# Editing a minibinder against a Peronosporaceae protein

The target was a reverse transcriptase zinc-binding domain-containing protein from Peronosporaceae. Its binding site was mostly helical, with aromatic and aliphatic side chains set among several arginines and a short hydrophobic loop segment. No experimental measurements were involved; all structures and binding effects were computed predictions.

Target sequence: MKDQGKGARVFGDAGSAFLTRPRGLWETDYRFAVAGRLNQLDTHSVLKRRRLRAHDKCRFPGCSRSETLAHVLNHCAGTMDAVRTRHDEVLKTIERKISSSTSADGDRVELRVNQTVPSLPGPALRPDLQIYNHTKRTMSVVDLAVEFKEQAADDPRTSSLARIAEIKRTKYDCVKRHLERQGWTVQLSALVYGSLVAVAGGNLAVYTEHLGLLKCDARRLDRQLYVDCIASSRRIWNLHCSMHRARQHPRGSRTASRGSRVTETGGNPSHNGHR

Starting binder, 63 residues: GMTLNEFNEAMLVIFERYFSGELDEDEFNAERAKYQDDFERLSEEYPNLAEIFDQFLYIYGPD

Folding the sequences together gives this model.
């Protein structure tokens, strides 16, 4: 008996694309992502460029970096816990989908998350996900990145997202050779998502060809994870902005002059020296 | 012509009508086509707009 009538393979009135649409609050994510990609979010770098600030130093105390959107969404110490949470939530969603898919097959599948590779000598590599199918003697390394898209050169092979995918795949060549000598068939996989609207390409093929998902399941998952990354990035931006608001009127303010405020409704600058 | 904000809001409405099932794929494409001239003009003014919209179509559009 085929798995008839289950899930996204059921053709309905709205067609197969209706069954693969992402879920969530898409209007807010759309507006945030467009504003971010068009440099319309009020980072200190944007405000300096528009001559609304004298400098573009990041508002997080103790940070010496320019406050670009890339800095806020991927590198700032003040947002880094939320940045790691974005990555880890994406990884959990991938793990759950792979786990549910493989447990329906009856194969003995072992998943390892952010763990070393068993029996590998030398430096302790920690792939985001290792998938061992002991029944078929196949193994997949999956490394995940959520990256800010830099303006690419005209050659697609030099895009920041494509370069990251290649780095992730080649990082684990020694794992592949080691396990192949032990009789495993090994696939090295990279999954790359944008912190904003930034489609890397290639994820769908990884899901279908290396990880064994049905095409409709892979499209649904891939689309949902782009949306989840945008939504998480919006929360990271909001967190970063609230640090400034929370510091507008600190007790014992070091900048008591109200005329020194340039970007807030009467508040003190966010660089008052503590969290 | 349309401002960027007006264009983006019009696209949001078209996507919402597609999500709700009010528009099928052909109707969705026909509705978007009404804004083709605005899209081309705005893409000259905002160089990344075409890429951003193609990527939104991958995420939210028809297969």

On the binder's first helix, Leu12, Phe15 and Phe19 lay against target Trp26, and Glu9 paired with target Arg31. The third helix ran from target Arg37 past the Val197 to Val199 loop to Tyr226 and Val227, and the tail reached target Arg219 and Arg223. Each trial was made from, and compared with, the best design so far, called the reference.

## Trial 1: F15H and Y18N

F15H with Y18N was predicted to be strongly unfavorable for binding. In the first helix, His15 still met target Trp26, but Asn18 lost the tyrosine's packing and backbone hydrogen bond with target Arg21 and only grazed target Phe18. The binder shifted, and its tail lost bonds to target Thr20 and Arg219. Making both aromatic positions more polar may have unsettled the helix, though neither edit was isolated.

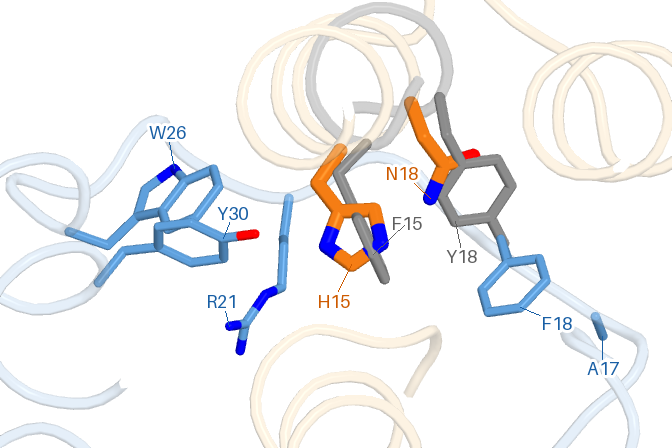
F15H and Y18N near target Phe18, Arg21 and Trp26, with old side chains gray, new ones orange and target residues blue. Dashes in these pictures mark polar contacts in a single prediction; only those that persist from model to model count as bonds in the text.

## Trial 2: N8G and Y58I

N8G with Y58I seemed to hurt predicted binding badly. Tyr58, in the third helix, had rested against target Val199 and Tyr226 and hydrogen-bonded to Asp222 and Arg223; isoleucine kept only Val199. Binder Gly8 gained a backbone hydrogen bond to target Tyr30, and the pose moved. The missing ring and hydroxyl were a plausible cause, but glycine could also have weakened the first helix.

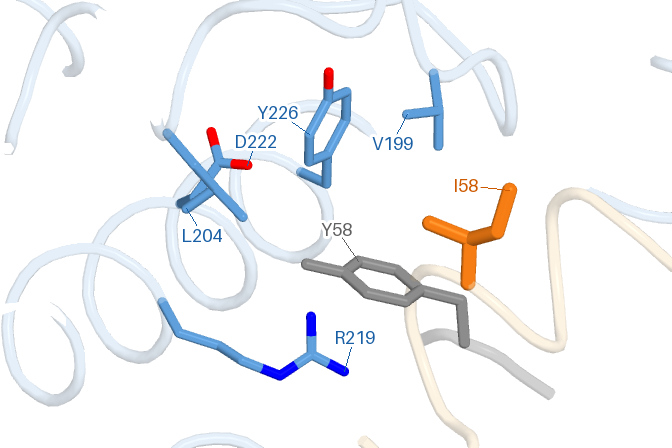
Y58I beside target Val199, Asp222 and Tyr226.

## Trial 3: D63E

With D63E in place, modelled binding stayed level. The longer acid at the binder's C-terminus kept the salt bridges to target Arg219 and Arg223 but gave up target Ala17 and the hydrogen bond to Thr20. This suggested that those lost contacts were dispensable. The edit was not kept.

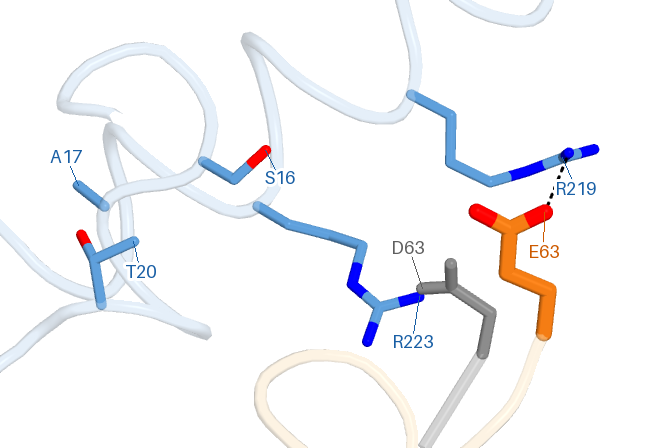
D63E among target Thr20, Arg219 and Arg223.

## Trial 4: S20K

S20K was neutral for computed binding. Neither serine nor lysine at this first-helix position made lasting contact with the target, which probably explained why the added charge mattered so little.

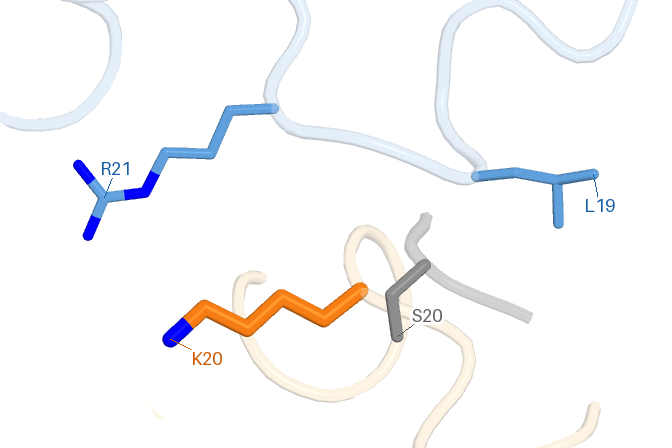
S20K with target Leu19 and Arg21.

## Trial 5: L57N and Y58K

In the prediction, L57N with Y58K appeared to do binding serious harm. Binder position 57 only brushed target Arg223 in either form. Lys58 retained target Val199 and the backbone bond to Arg223, but lost Tyr226 and Asp222 as the binder moved. Lysine may have been a poor substitute for a ring so near the target's arginines, although the accompanying loss of leucine could have contributed.

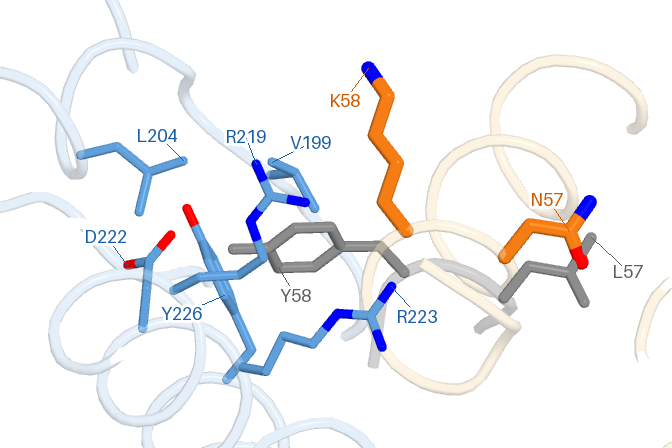
L57N and Y58K near target Val199, Asp222, Arg223 and Tyr226.

## Trial 6: E51Q and Q55L

With E51Q and Q55L in the third helix, predicted binding held steady. Gln51 traded salt bridges with target Arg37 and Lys149 for a hydrogen bond to Arg37. Leu55 lost the glutamine's bond to that arginine but lay against target Val197, Val199 and Tyr226. New nonpolar contact may have offset weaker electrostatics. Neither edit was retained.

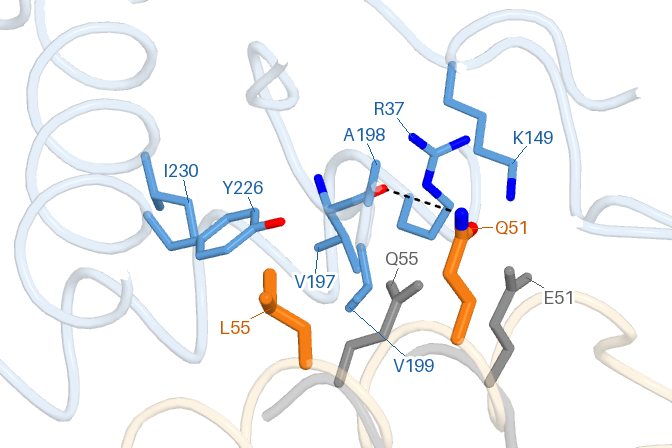
E51Q and Q55L with target Arg37, Lys149, Val197, Val199 and Tyr226.

## Trial 7: E9D

E9D was computed to be neutral for binding. The shorter acid on the first helix still formed the salt bridge to target Arg31, which apparently accepted either length. Contacts came and went elsewhere, and the starting design remained the reference.

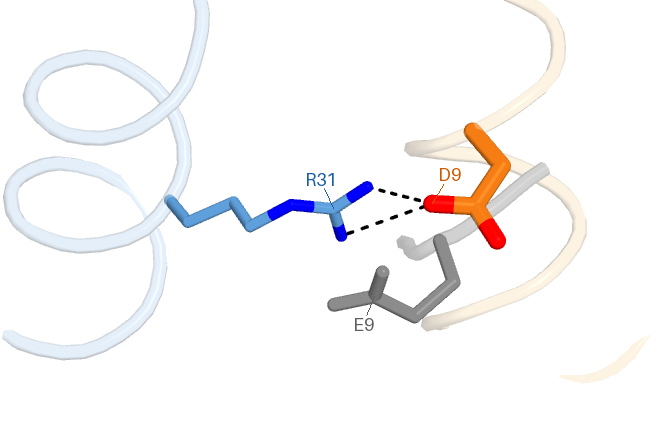
E9D facing target Arg31.

## Trial 8: E9D and Q55N

E9D with Q55N seemed to help predicted binding, and the pair was carried forward as the new reference. Binder Asp9 kept its bridge to target Arg31. Gln55 had hydrogen-bonded to target Arg37, whereas the shorter Asn55 bonded to the backbone of target Val197 and stayed against Val197 and Val199. Because E9D alone had been neutral, Q55N was the likely source of the gain, at least alongside Asp9. A backbone group may have offered a steadier partner than a flexible arginine.

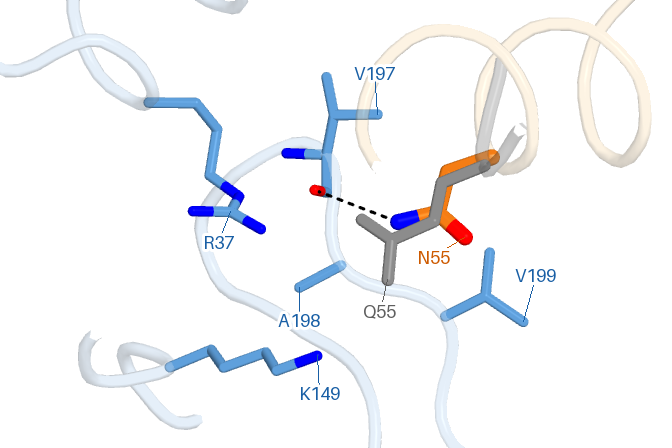
Q55N near target Arg37, Val197, Ala198 and Val199.

## Trial 9: N8H and I59L

With N8H and I59L in place, modelled binding fell. His8 hydrogen-bonded to target Tyr30 and leaned on Tyr30 and Val34, which the asparagine had only skimmed. In the third helix, Leu59 kept target Tyr226 and reached Val227, but lost Val199 and the backbone bond to Arg223. Isoleucine's branching may have fitted better there, though the two edits could not be separated.

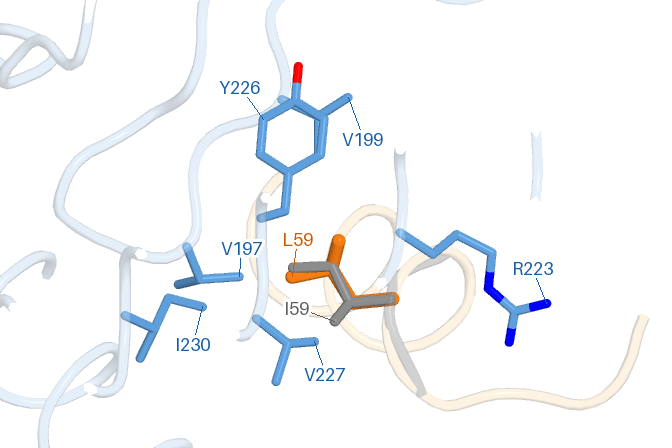
I59L among target Val199, Arg223, Tyr226 and Val227.

## Trial 10: D63E

D63E, made this time on the updated reference, was again neutral for predicted binding. The pose shifted, and binder Glu63 paired with target Arg223 but no longer with Arg219. That lost bridge appeared to be expendable, and the reference kept its aspartate.

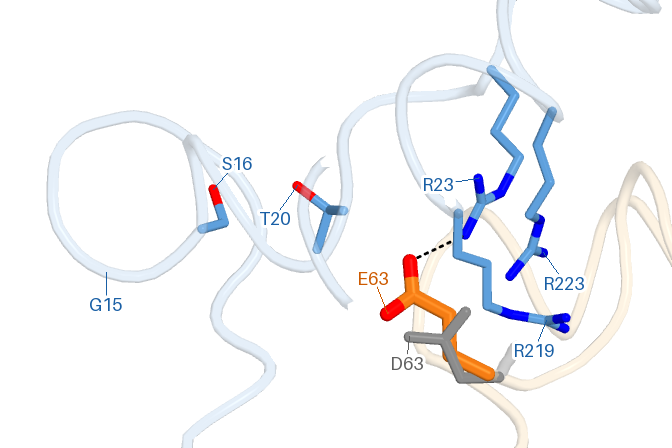
D63E near target Arg23, Arg219 and Arg223.

## Trial 11: Y60K

Y60K appeared to damage computed binding severely. Tyr60, at the end of the third helix, had sat against target Val227. The lysine variant could not be placed reliably, so its contacts were unknown. A charged, flexible chain probably suited this hydrophobic spot much less than an aromatic ring did.

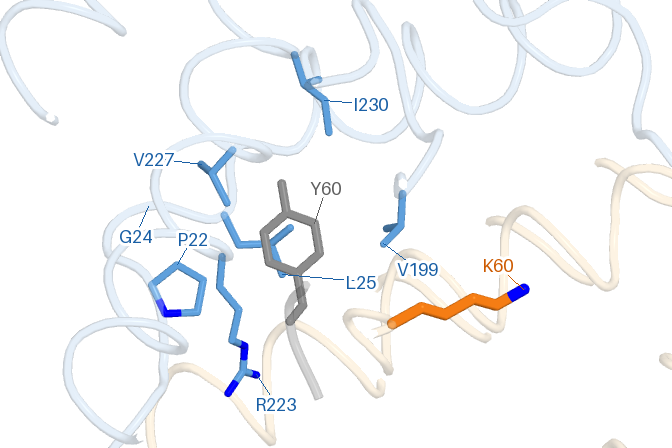
Y60K laid onto the earlier design's pose, near target Pro22, Leu25 and Val227.

## Trial 12: M11L and F19H

With M11L and F19H in the first helix, expected binding was about unchanged. Binder position 11 stayed at the fringe of target Tyr30. His19 settled against target Phe18, whereas the phenylalanine had made only glancing contact with target Arg21. Both positions seemed peripheral in this pose, and neither edit was kept.

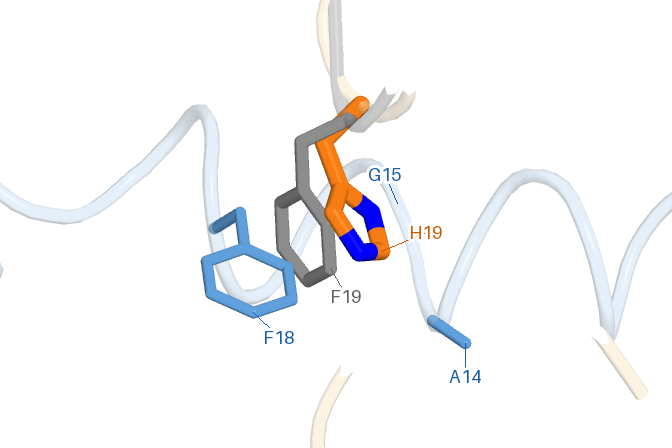
F19H near target Ala14, Gly15 and Phe18, with the old binder laid onto the new pose.

## Trial 13: F56L

F56L was favorable for predicted binding and joined the reference. Leu56, in the third helix, touched the same target residues as the phenylalanine: Tyr30, Val34 and Val197. The binder shifted, however, bringing its Phe15 against target Tyr30. The smaller side chain may have let the helices seat better while still covering the hydrophobic patch.

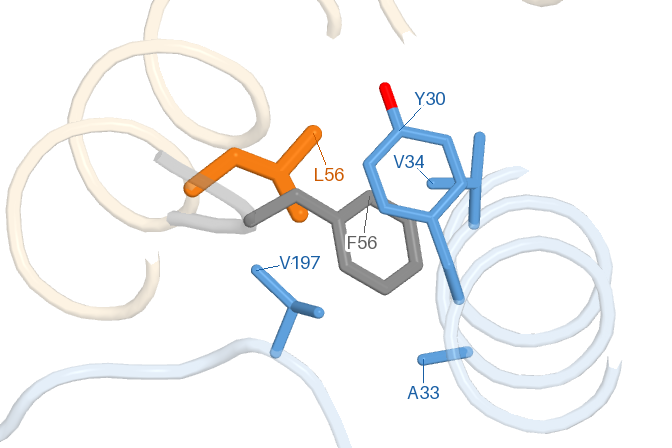
F56L among target Tyr30, Ala33, Val34 and Val197.

## Trial 14: P47L and Y60P

P47L with Y60P seemed to hurt modelled binding greatly. Binder loop position 47 had no stable target contact before or after. Tyr60 had lain against target Phe18, Trp26 and Val227, while Pro60 met charged Arg219, Asp222 and Arg223 in a shifted pose. Binder Glu51 also lost its bridge to target Arg37. Proline removed the ring and may have distorted the helix, though the loop edit could also have affected the fold.

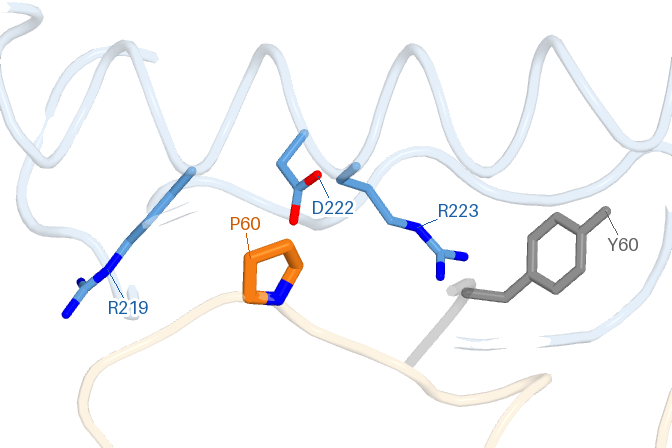
Y60P near target Arg219, Asp222 and Arg223, with the old binder laid onto the new pose.

## Trial 15: N5Q

With N5Q in place, computed binding stayed level. Asn5, early in the first helix, had no consistent partner, and glutamine only just reached target Arg31. So faint a contact presumably added little, and the edit was dropped.

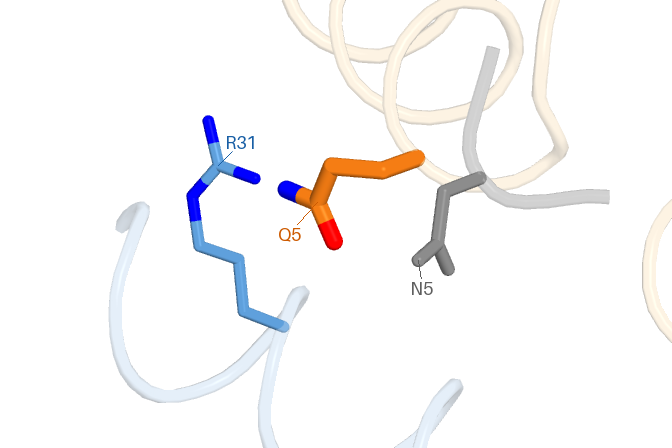
N5Q beside target Arg31.

## Trial 16: E25K

E25K was predicted to be highly unfavorable for binding. Glu25 sat on the binder's second helix without any persistent target contact, and the variant gave no dependable pose. The contacts did not explain this result. Charge reversal might have disturbed the fold or reduced attraction to the arginine-rich site.

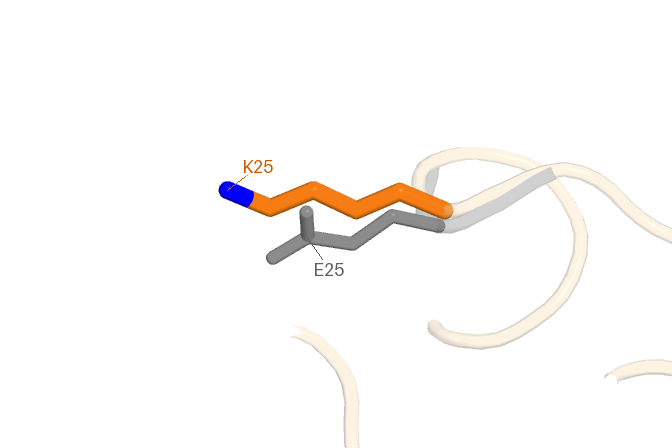
E25K laid onto the earlier design's pose, with no target residue close enough to draw.

## Trial 17: L4T and I52L

L4T with I52L appeared to weaken predicted binding. In the first helix, Thr4 lost the leucine's contact with target Leu38. In the third, Leu52 kept target Arg37 and Leu38 and added Val197. The pose moved, breaking the bonds from binder Asn8 to target Tyr30 and from binder Glu51 to target Arg37. Reduced hydrophobic cover or altered branching could each have been responsible.

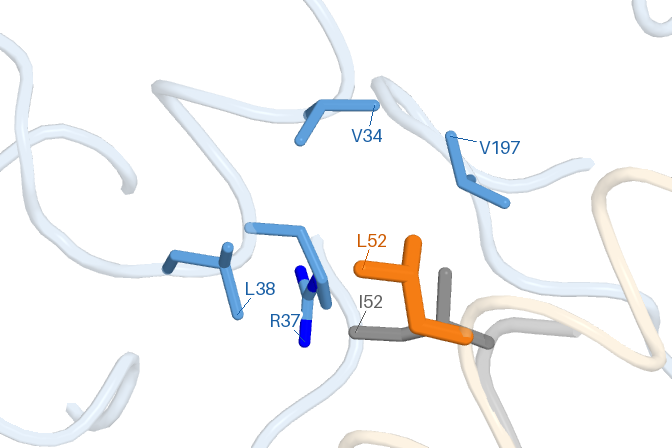
I52L among target Val34, Arg37, Leu38 and Val197.

## The final design: E9D, Q55N and F56L

The best design overall came from trial 13. It carried E9D, Q55N and F56L, was predicted to bind better than the start, and had a confidently modelled interface.

Final sequence: GMTLNEFNDAMLVIFERYFSGELDEDEFNAERAKYQDDFERLSEEYPNLAEIFDNLLYIYGPD

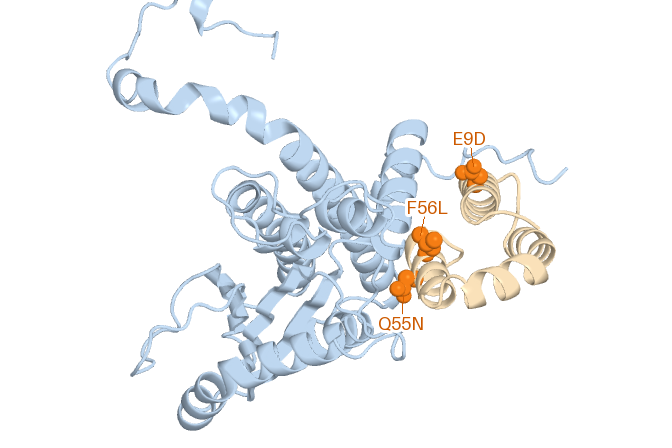
The whole final complex, with the target pale blue, the binder pale orange and the side chains that differ from the start as orange spheres.

## What this target wanted from a binder

The predictions favored a largely hydrophobic third helix with aromatic residues near its end. Binder Tyr58 combined packing around target Val199 and Tyr226 with a hydrogen bond to Asp222, while binder Tyr60 covered target Phe18, Trp26 and Val227. Near target Val197, smaller side chains were preferred: leucine over phenylalanine at binder position 56 and, with Asp9 present, asparagine over glutamine at 55. Isoleucine remained at 52 and 59, although leucine was tried at each only in a paired edit.

On the first helix, the favored design held Leu4 against target Leu38, and Leu12 and Phe15 against target Tyr30. Acids at binder positions 9, 51 and 63 met target Arg31, Arg37 and Arg223, respectively. Either acid served at 9 and 63, and the substitutions tried at 5, 11, 19 and 20 made little difference.

The predictions disfavored every variant that replaced binder Tyr58 or Tyr60, as well as the joint polar replacement of Phe15 and Tyr18. They also argued against reversing the charge of binder Glu25, even though it lay outside the interface.